# Fitting a nanobody to a mixed surface on a cupin barrel

How can a binder cover exposed hydrophobic side chains while also satisfying the charges beside them? That is the problem at this site on the Cupin 2 conserved barrel domain protein from Cyanophyceae, where phenylalanine and leucine share a surface with lysine, arginine and glutamate.

Target sequence: MVATLASPPTTSIHLPDLIQYPASGVYSRILARDAVCRSSLFCLTAGTEIDKHTAPHNATIHIVEGAGKLTFQNEARFLEAGRFITVPAQIPYAIKALSNMTFVLTHSVNI

Starting nanobody: DVQLQESGGGSVQAGGSLTLSCTASGLVYGIPLSGWYRQAPGKERELIATILRGGTTDYKDSVQGRFIITRDNTGDNTKSTVTLQMNRLKPEDTAVYYCNTFDSKTDEETWGQGTRVTVSS

Backbone model:
């Protein structure tokens, strides 16, 4: 039945409703996923560090609230609400939350 | 470049209070975040309080309820003074205290030189 193969409906999520900060560390959840792309919400309690690591896919990071620091290669970027950052595949990066901070991270398999 | 000047450190008996100040100058777009860190003898530097451009504050559990961070942006756009009011001080609060901020245009992180706080029992 071809009608059951229709494109999935548009999903709309109000991100503030999902934001949670643990006593320490990271809370995360998947927001959307398909065959080539995954978007996840990350909530980092102030002082939390995500250590330097690499990923096999390009990533984008969109800061929803709070502030932090992104370090990649020999550069650092200040993170604040409204920042949109791209990190190419295989480039090591680290994140430090300088306040309670929430971001959306999207991984793609392209490029 | 942003420049930071710290003041207010000193010695105090346990239970006492101190106020630290950090004046930042040289801003183009204002300070997006100011933070206070401390480094106790033999320990790593730790973030204890932050204040964001919008006024939101965050505190490490060990100082929550005793320390108060505030910011005064009196004037147009070239100076910001951040204070850390430290109440009910304990010997464990003995440390060198550093203020920190970022220049939002250059992404440069700037640190103060540190001010020593000693709390005697």
């Amino acid at each position: 039945m071809v009608a059951t193969l229709a494109s999935p409906p548009t999903t709309s999520i109000h991100l503030p409703d999902l934001i949670q900060y643990p006593a320490s560390g990271v809370y995360s959840r998947i927001l959307a996923r398909d065959a080539v792309c995954r978007s996840s919400l990350f909530c980092l309690t102030a002082g939390t560090e995500i250590d330097k690591h690499t990923a096999p896919h390009n990533a984008t990071i969109h800061i929803v609230e709070g502030a932090g620091k992104l370090t990649f290669q020999n550069e650092a970027r200040f993170l604040e609400a409204g920042r949109f950052i791209t990190v190419p595949a295989q480039i090591p990066y680290a994140i430090k939350a300088l306040s309670n901070m929430t971001f959306v991270l999207t991984h793609s398999v392209n490029i | 470049d942003v420049q930071l000047q710290e003041s207010g450190g000193g010695s105090v008996q346990a239970g006492g209070s101190l106020t630290l100040s950090c004046t930042a100058s040289g801003l183009v777009y204002g300070i997006p975040l100011s933070g206070w860190y401390r480094q106790a003898p033999g320990k790593e530097r730790e973030l204890i309080a932050t204040i964001l451009r919008g006024g939101t504050t965050d505190y490490k559990d060990s100082v929550q309820g005793r320390f108060i961070i505030t910011r005064d942006n009196t004037g147009d756009n070239t100076k910001s003074t951040v204070t850390l009011q430290m109440n009910r001080l304990k010997p464990e609060d003995t440390a060198v205290y550093y203020c920190n901020t970022f220049d939002s245009k250059t992404d440069e992180e700037t640190w103060g030189q540190g001010t020593r706080v000693t709390v005697s029992s």

All structures and binding effects here are computed, so experiments might tell a different story.

At the start, binder Leu33 and Phe102 cover target Phe78, on a strand, and Leu98, in a loop. Binder Arg53, Asp107 and Glu109 form salt bridges with target Glu80, Arg83 and Lys69, respectively. Each candidate is built on and compared with the current lead, the best design so far.

## The binding loops around target Phe78 and Leu98

What does Pro32Trp do in CDR1, the binder's first binding loop?

Result: It is predicted to impair binding. Proline rests against target Phe78, whereas the tryptophan candidate cannot be placed with confidence. The large indole may be hard to accommodate here.

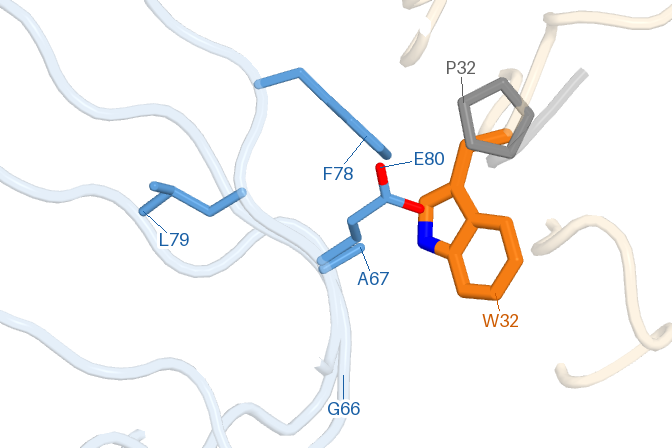
Pro32Trp near target Phe78 and Glu80, with the old side chain gray, the new one orange and target residues blue. Dashes in these pictures mark polar contacts in a single prediction; some don't hold up in repeat predictions, and the text doesn't count them.

How does Leu52Phe fare in CDR2?

Result: This is a poorer predicted binder. Leucine lies against target loop residues Gly66 and Ser99, and phenylalanine yields no reliable pose. A rigid ring may fit these loops less well.

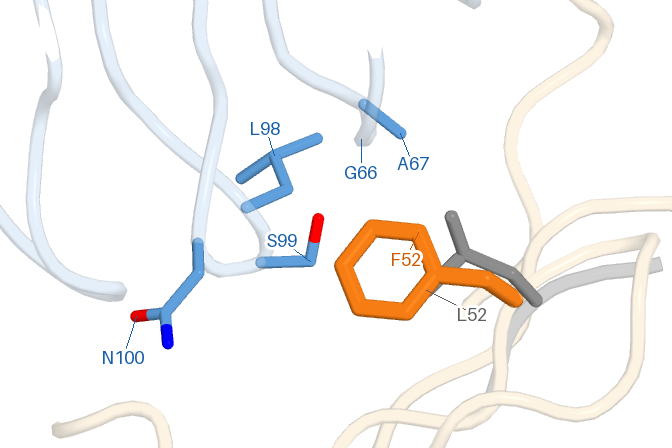
Leu52Phe laid onto the earlier pose, near target Gly66 and Ser99.

What follows from Pro32Gly in CDR1?

Result: A predicted gain makes this the current lead. Glycine only grazes target Phe78, so added contact is not the explanation. Removing the proline ring may let the loop settle more comfortably.

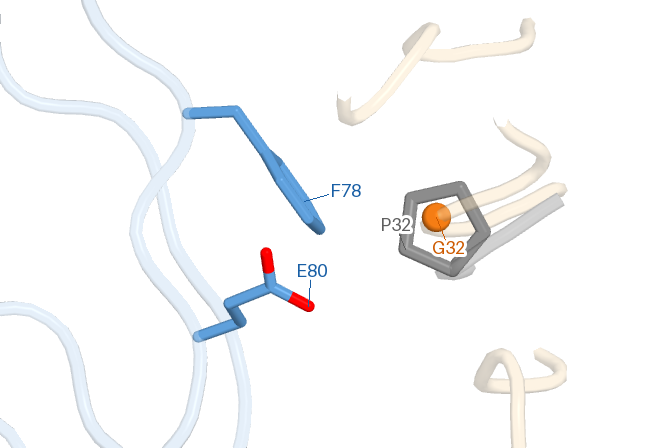
Pro32Gly beside target Phe78 and Glu80.

What happens with Phe102Leu in CDR3?

Result: The predicted loss is large. Phenylalanine spans target Lys69, Phe78 and Leu98, while leucine leaves the binding geometry uncertain. Hydrophobicity alone seems insufficient to replace the flat ring.

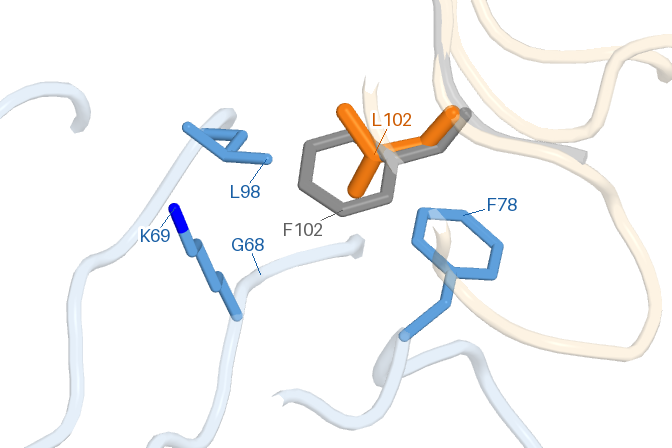
Phe102Leu laid onto the earlier pose, near target Lys69, Phe78 and Leu98.

How do Arg53Lys in CDR2 and Phe102Tyr in CDR3 fare together?

Result: The pair is predicted to impair binding. Lysine keeps the positive charge but loses the salt bridge to target Glu80. Tyrosine still covers target Phe78 and Leu98 but leaves Lys69. Either replacement could be responsible.

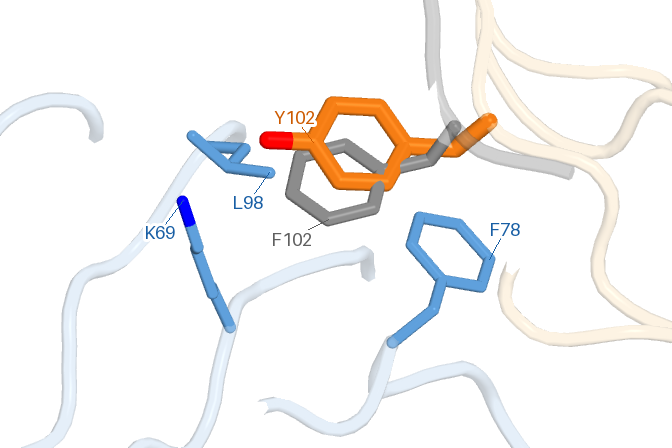
Phe102Tyr beside target Lys69, Phe78 and Leu98.

What does Arg53His do alone?

Result: Predicted binding is about the same, and the current lead stays. The bridge to target Glu80 disappears while packing shifts elsewhere, with binder Leu47 reaching target Lys96. That bridge may be dispensable, or the shifts may compensate.

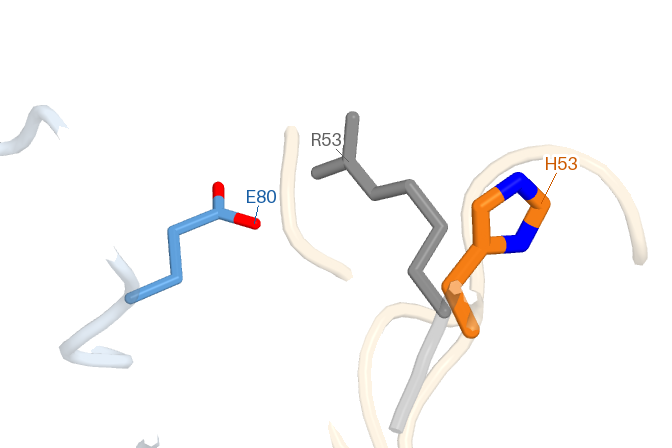
Arg53His near target Glu80.

What comes of Phe102Trp in CDR3?

Result: A large predicted gain makes this the current lead. Tryptophan keeps target Lys69, Phe78 and Leu98 and adds Ala76, suggesting that its broader ring covers the patch more fully. Binder Ser104 also gains a hydrogen bond to target Glu80, while binder Glu109 loses its bridge to target Lys69.

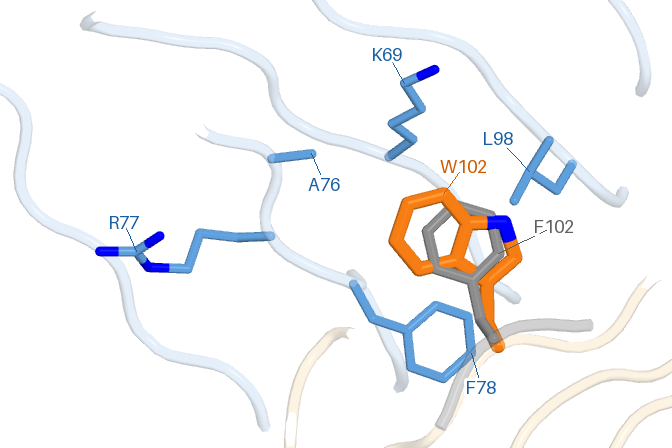
Phe102Trp among target Lys69, Ala76, Phe78 and Leu98.

How does Trp102Ile compare?

Result: It is a poorer predicted binder. Of tryptophan's partners, isoleucine keeps only target Phe78, probably being too compact to span the patch. The binder's Glu109 bridge returns, but its Ser104 bond to target Glu80 goes.

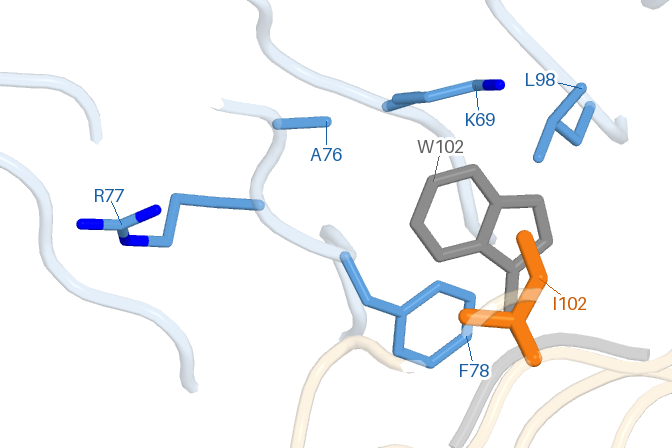
Trp102Ile among target Lys69, Ala76, Phe78 and Leu98.

## The polar edges of CDR2 and CDR3

What do Leu52Lys and Asp58Gln do together in CDR2?

Result: They bring a large predicted loss, with no dependable pose. In the current lead, Leu52 meets target Gly66 and Ser99, and Asp58 hydrogen-bonds to target Asn100. Adding charge at a packing position or lengthening the hydrogen-bonding side chain could each disturb this fit.

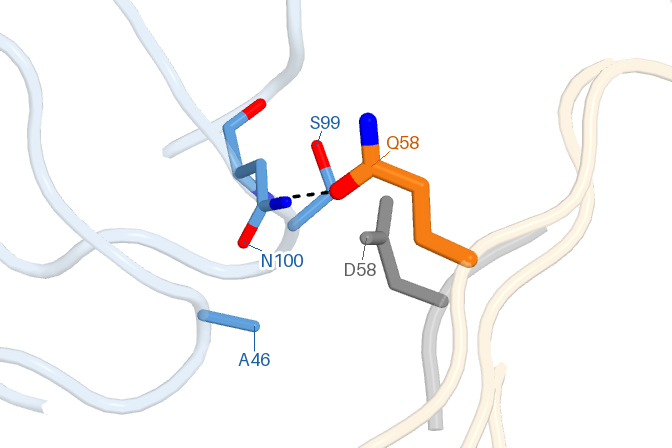
Asp58Gln near target Ala46, Ser99 and Asn100.

And Asp107Ser with Glu109Asp in CDR3?

Result: This is a much poorer predicted binder, and its placement is uncertain. Binder Asp107 normally pairs with target Arg83 and bonds to the backbone of target Phe78, whereas binder Glu109 only brushes target Lys69. Losing Asp107 is the likelier cause, though the pair cannot prove it.

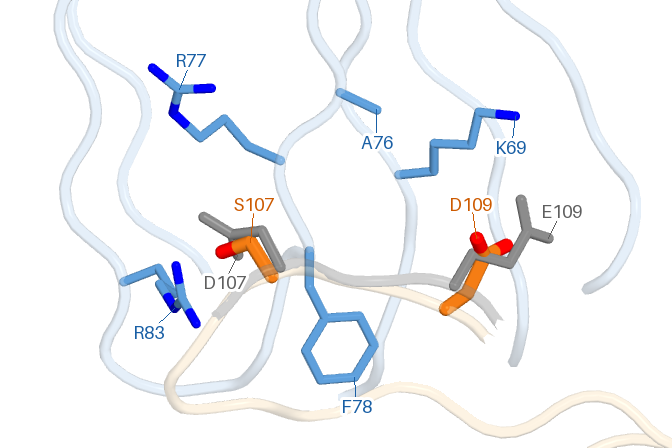
Asp107Ser and Glu109Asp laid onto the earlier pose, near target Lys69, Arg77 and Arg83.

## CDR1 and CDR3 along the target's Phe78 strand

What is the effect of Gly32Val in CDR1?

Result: It is predicted to impair binding severely. Glycine skims target Phe78 and Glu80, and valine gives no convincing pose. A branched side chain may crowd the loop or restrict its backbone.

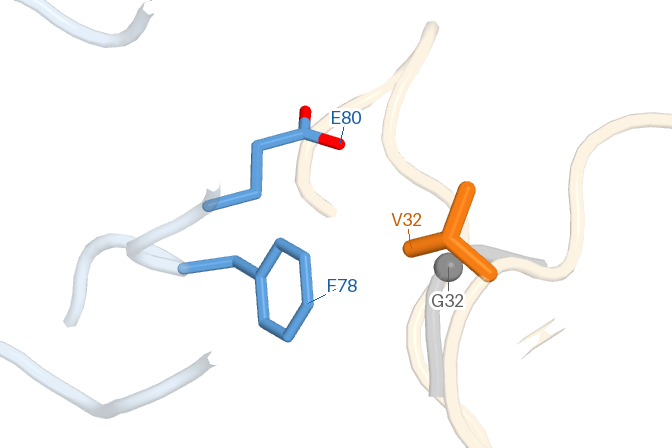
Gly32Val beside target Phe78 and Glu80.

How does Trp102Asp fare in CDR3?

Result: There is a large predicted loss, and the binder sits differently. Aspartate touches target Arg77 and bonds to the backbone of target Phe78, giving up tryptophan's broad packing. A small charged group seems ill suited to covering hydrophobic surface.

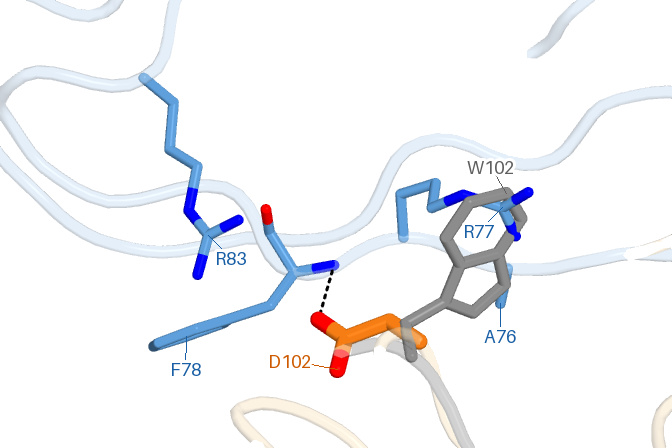
Trp102Asp near target Arg77 and Phe78, with the old binder laid onto the new pose.

What about Gly30Asn in CDR1 with Asp103Ser in CDR3?

Result: The pair is predicted to improve binding, and both enter the current lead. Binder position 30 has no stable target contact before or after, and Ser103 only grazes target Phe78 and Arg83. Binder Ser104 and Asp107 even lose contacts with target Phe78. The contacts do not explain the gain, and neither replacement can be credited alone.

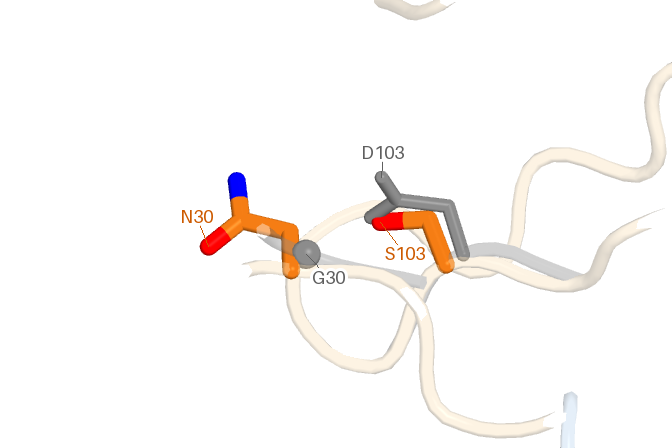
Asp103Ser and Gly30Asn, with no target residue close enough to draw.

What does Gly32Asn do in CDR1?

Result: The candidate is a far poorer predicted binder. Asparagine gains packing against target Phe78 and a hydrogen bond to target Glu80, yet binder Trp102 loses target Ala76. Since glycine also beats proline and valine, backbone freedom or free space may matter more here than direct contact.

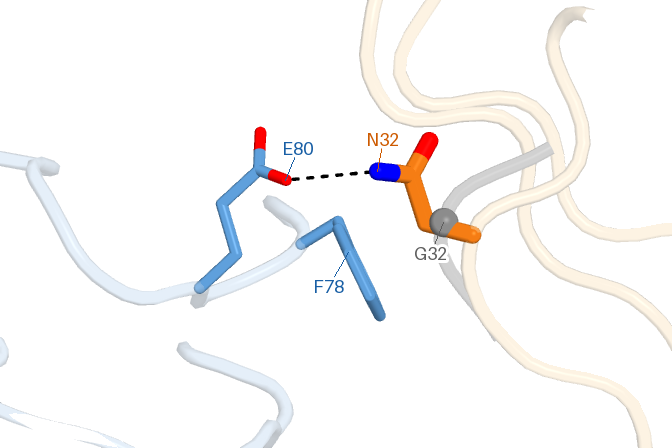
Gly32Asn beside target Phe78 and Glu80.

## The target's Asn100 loop and charged rim

How does Asp58Asn fare in CDR2?

Result: Predicted binding is essentially unchanged, so Asp58 stays. Asparagine likewise meets target Ala46 and Ser99 and bonds to the backbone of target Asn100. Shape and hydrogen bonding appear to matter more here than charge.

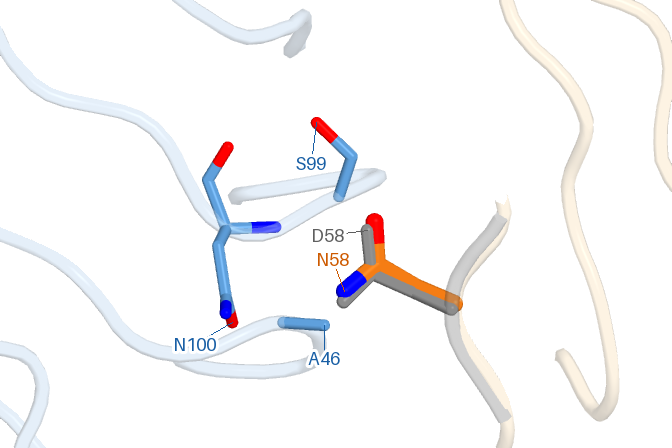
Asp58Asn near target Ala46, Ser99 and Asn100.

What follows from Asp107Thr in CDR3?

Result: A large predicted loss follows. Aspartate in the current lead forms salt bridges with target Arg77 and Arg83, while threonine offers only packing against target Ala76, Arg77 and Phe78. Binder Leu47 and Thr50 also lose their hold on target Leu98. The negative charge probably helps anchor the whole pose.

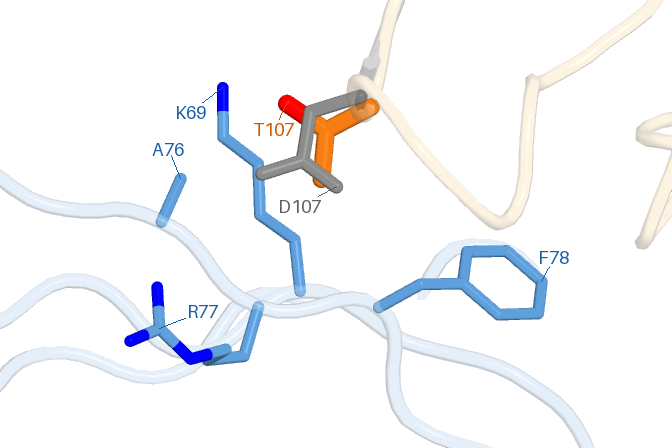
Asp107Thr near target Ala76, Arg77 and Phe78, with the old binder laid onto the new pose.

What do Arg53Gln in CDR2 and Ser104Gly in CDR3 do together?

Result: They make a poorer predicted binder. Glutamine gives up a faint contact with target Glu80. Glycine keeps the backbone bond to target Arg83 but loses serine's bond to target Glu80, and binder Trp102 leaves target Ala76. The missing hydroxyl is a plausible cause, though it is not tested alone.

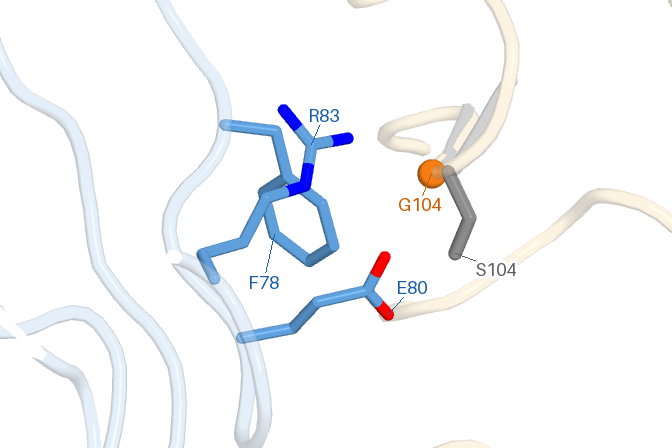
Ser104Gly near target Phe78, Glu80 and Arg83.

How do Asp58Ser in CDR2 and Asp107Arg in CDR3 fare?

Result: Together they are predicted to impair binding greatly. Serine keeps the bond to the backbone of target Asn100 but loses target Ala46. Arginine forfeits the salt bridges and puts positive charge near target Arg83, so repulsion probably contributes.

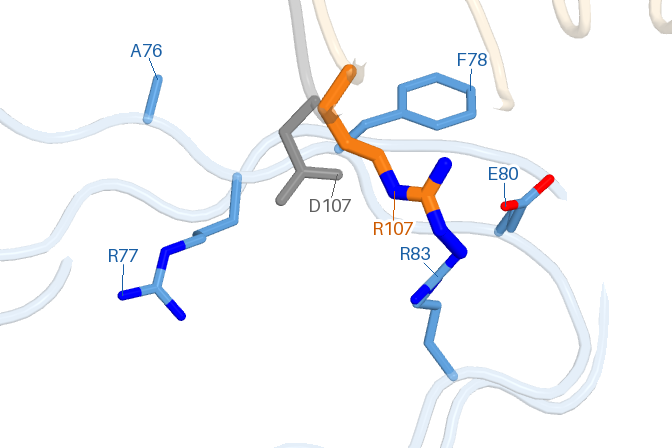
Asp107Arg near target Arg77, Phe78 and Arg83.

What comes of Ser104Tyr with Asp107Arg, both in CDR3?

Result: The predicted loss is large, and no trustworthy pose emerges. The original residues engage target Glu80, Arg77 and Arg83 through hydrogen bonds and salt bridges. Charge reversal is again a suspect, although tyrosine's bulk may also interfere.

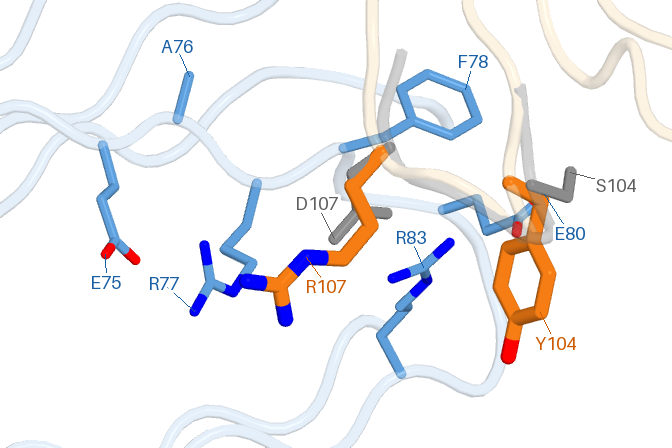
Asp107Arg and Ser104Tyr laid onto the earlier pose, near target Arg77, Glu80 and Arg83.

## The whole interface

The best design carries Gly30Asn, Pro32Gly, Phe102Trp and Asp103Ser. It is a far better predicted binder than the start, and its interface is modelled with moderate confidence.

Final nanobody: DVQLQESGGGSVQAGGSLTLSCTASGLVYNIGLSGWYRQAPGKERELIATILRGGTTDYKDSVQGRFIITRDNTGDNTKSTVTLQMNRLKPEDTAVYYCNTWSSKTDEETWGQGTRVTVSS

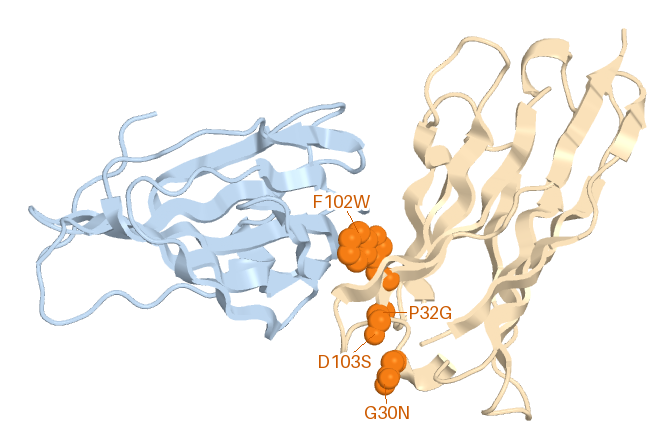
The final complex, with the target pale blue, the binder pale orange and side chains that differ from the start as orange spheres.

The predictions favor a broad aromatic side chain, tryptophan, at binder position 102, covering target Phe78 and Leu98 alongside binder Leu33. At the rim, they favor a negative charge at binder 107 facing target Arg77 and Arg83, and probably serine at binder 104 to bond with target Glu80.

Against the target's loops, they favor leucine at binder 52 and accept aspartate or asparagine at 58. Binder Leu47 and Thr50 also hold target Leu98 but remain untested. Glycine does best at binder 32, and the binder's Asn30 and Ser103 are supported only as a pair.

The replacements to avoid, by these predictions, are added side chains at binder 32, phenylalanine at 52, aliphatic or acidic residues at 102, and neutral or positive ones at 107.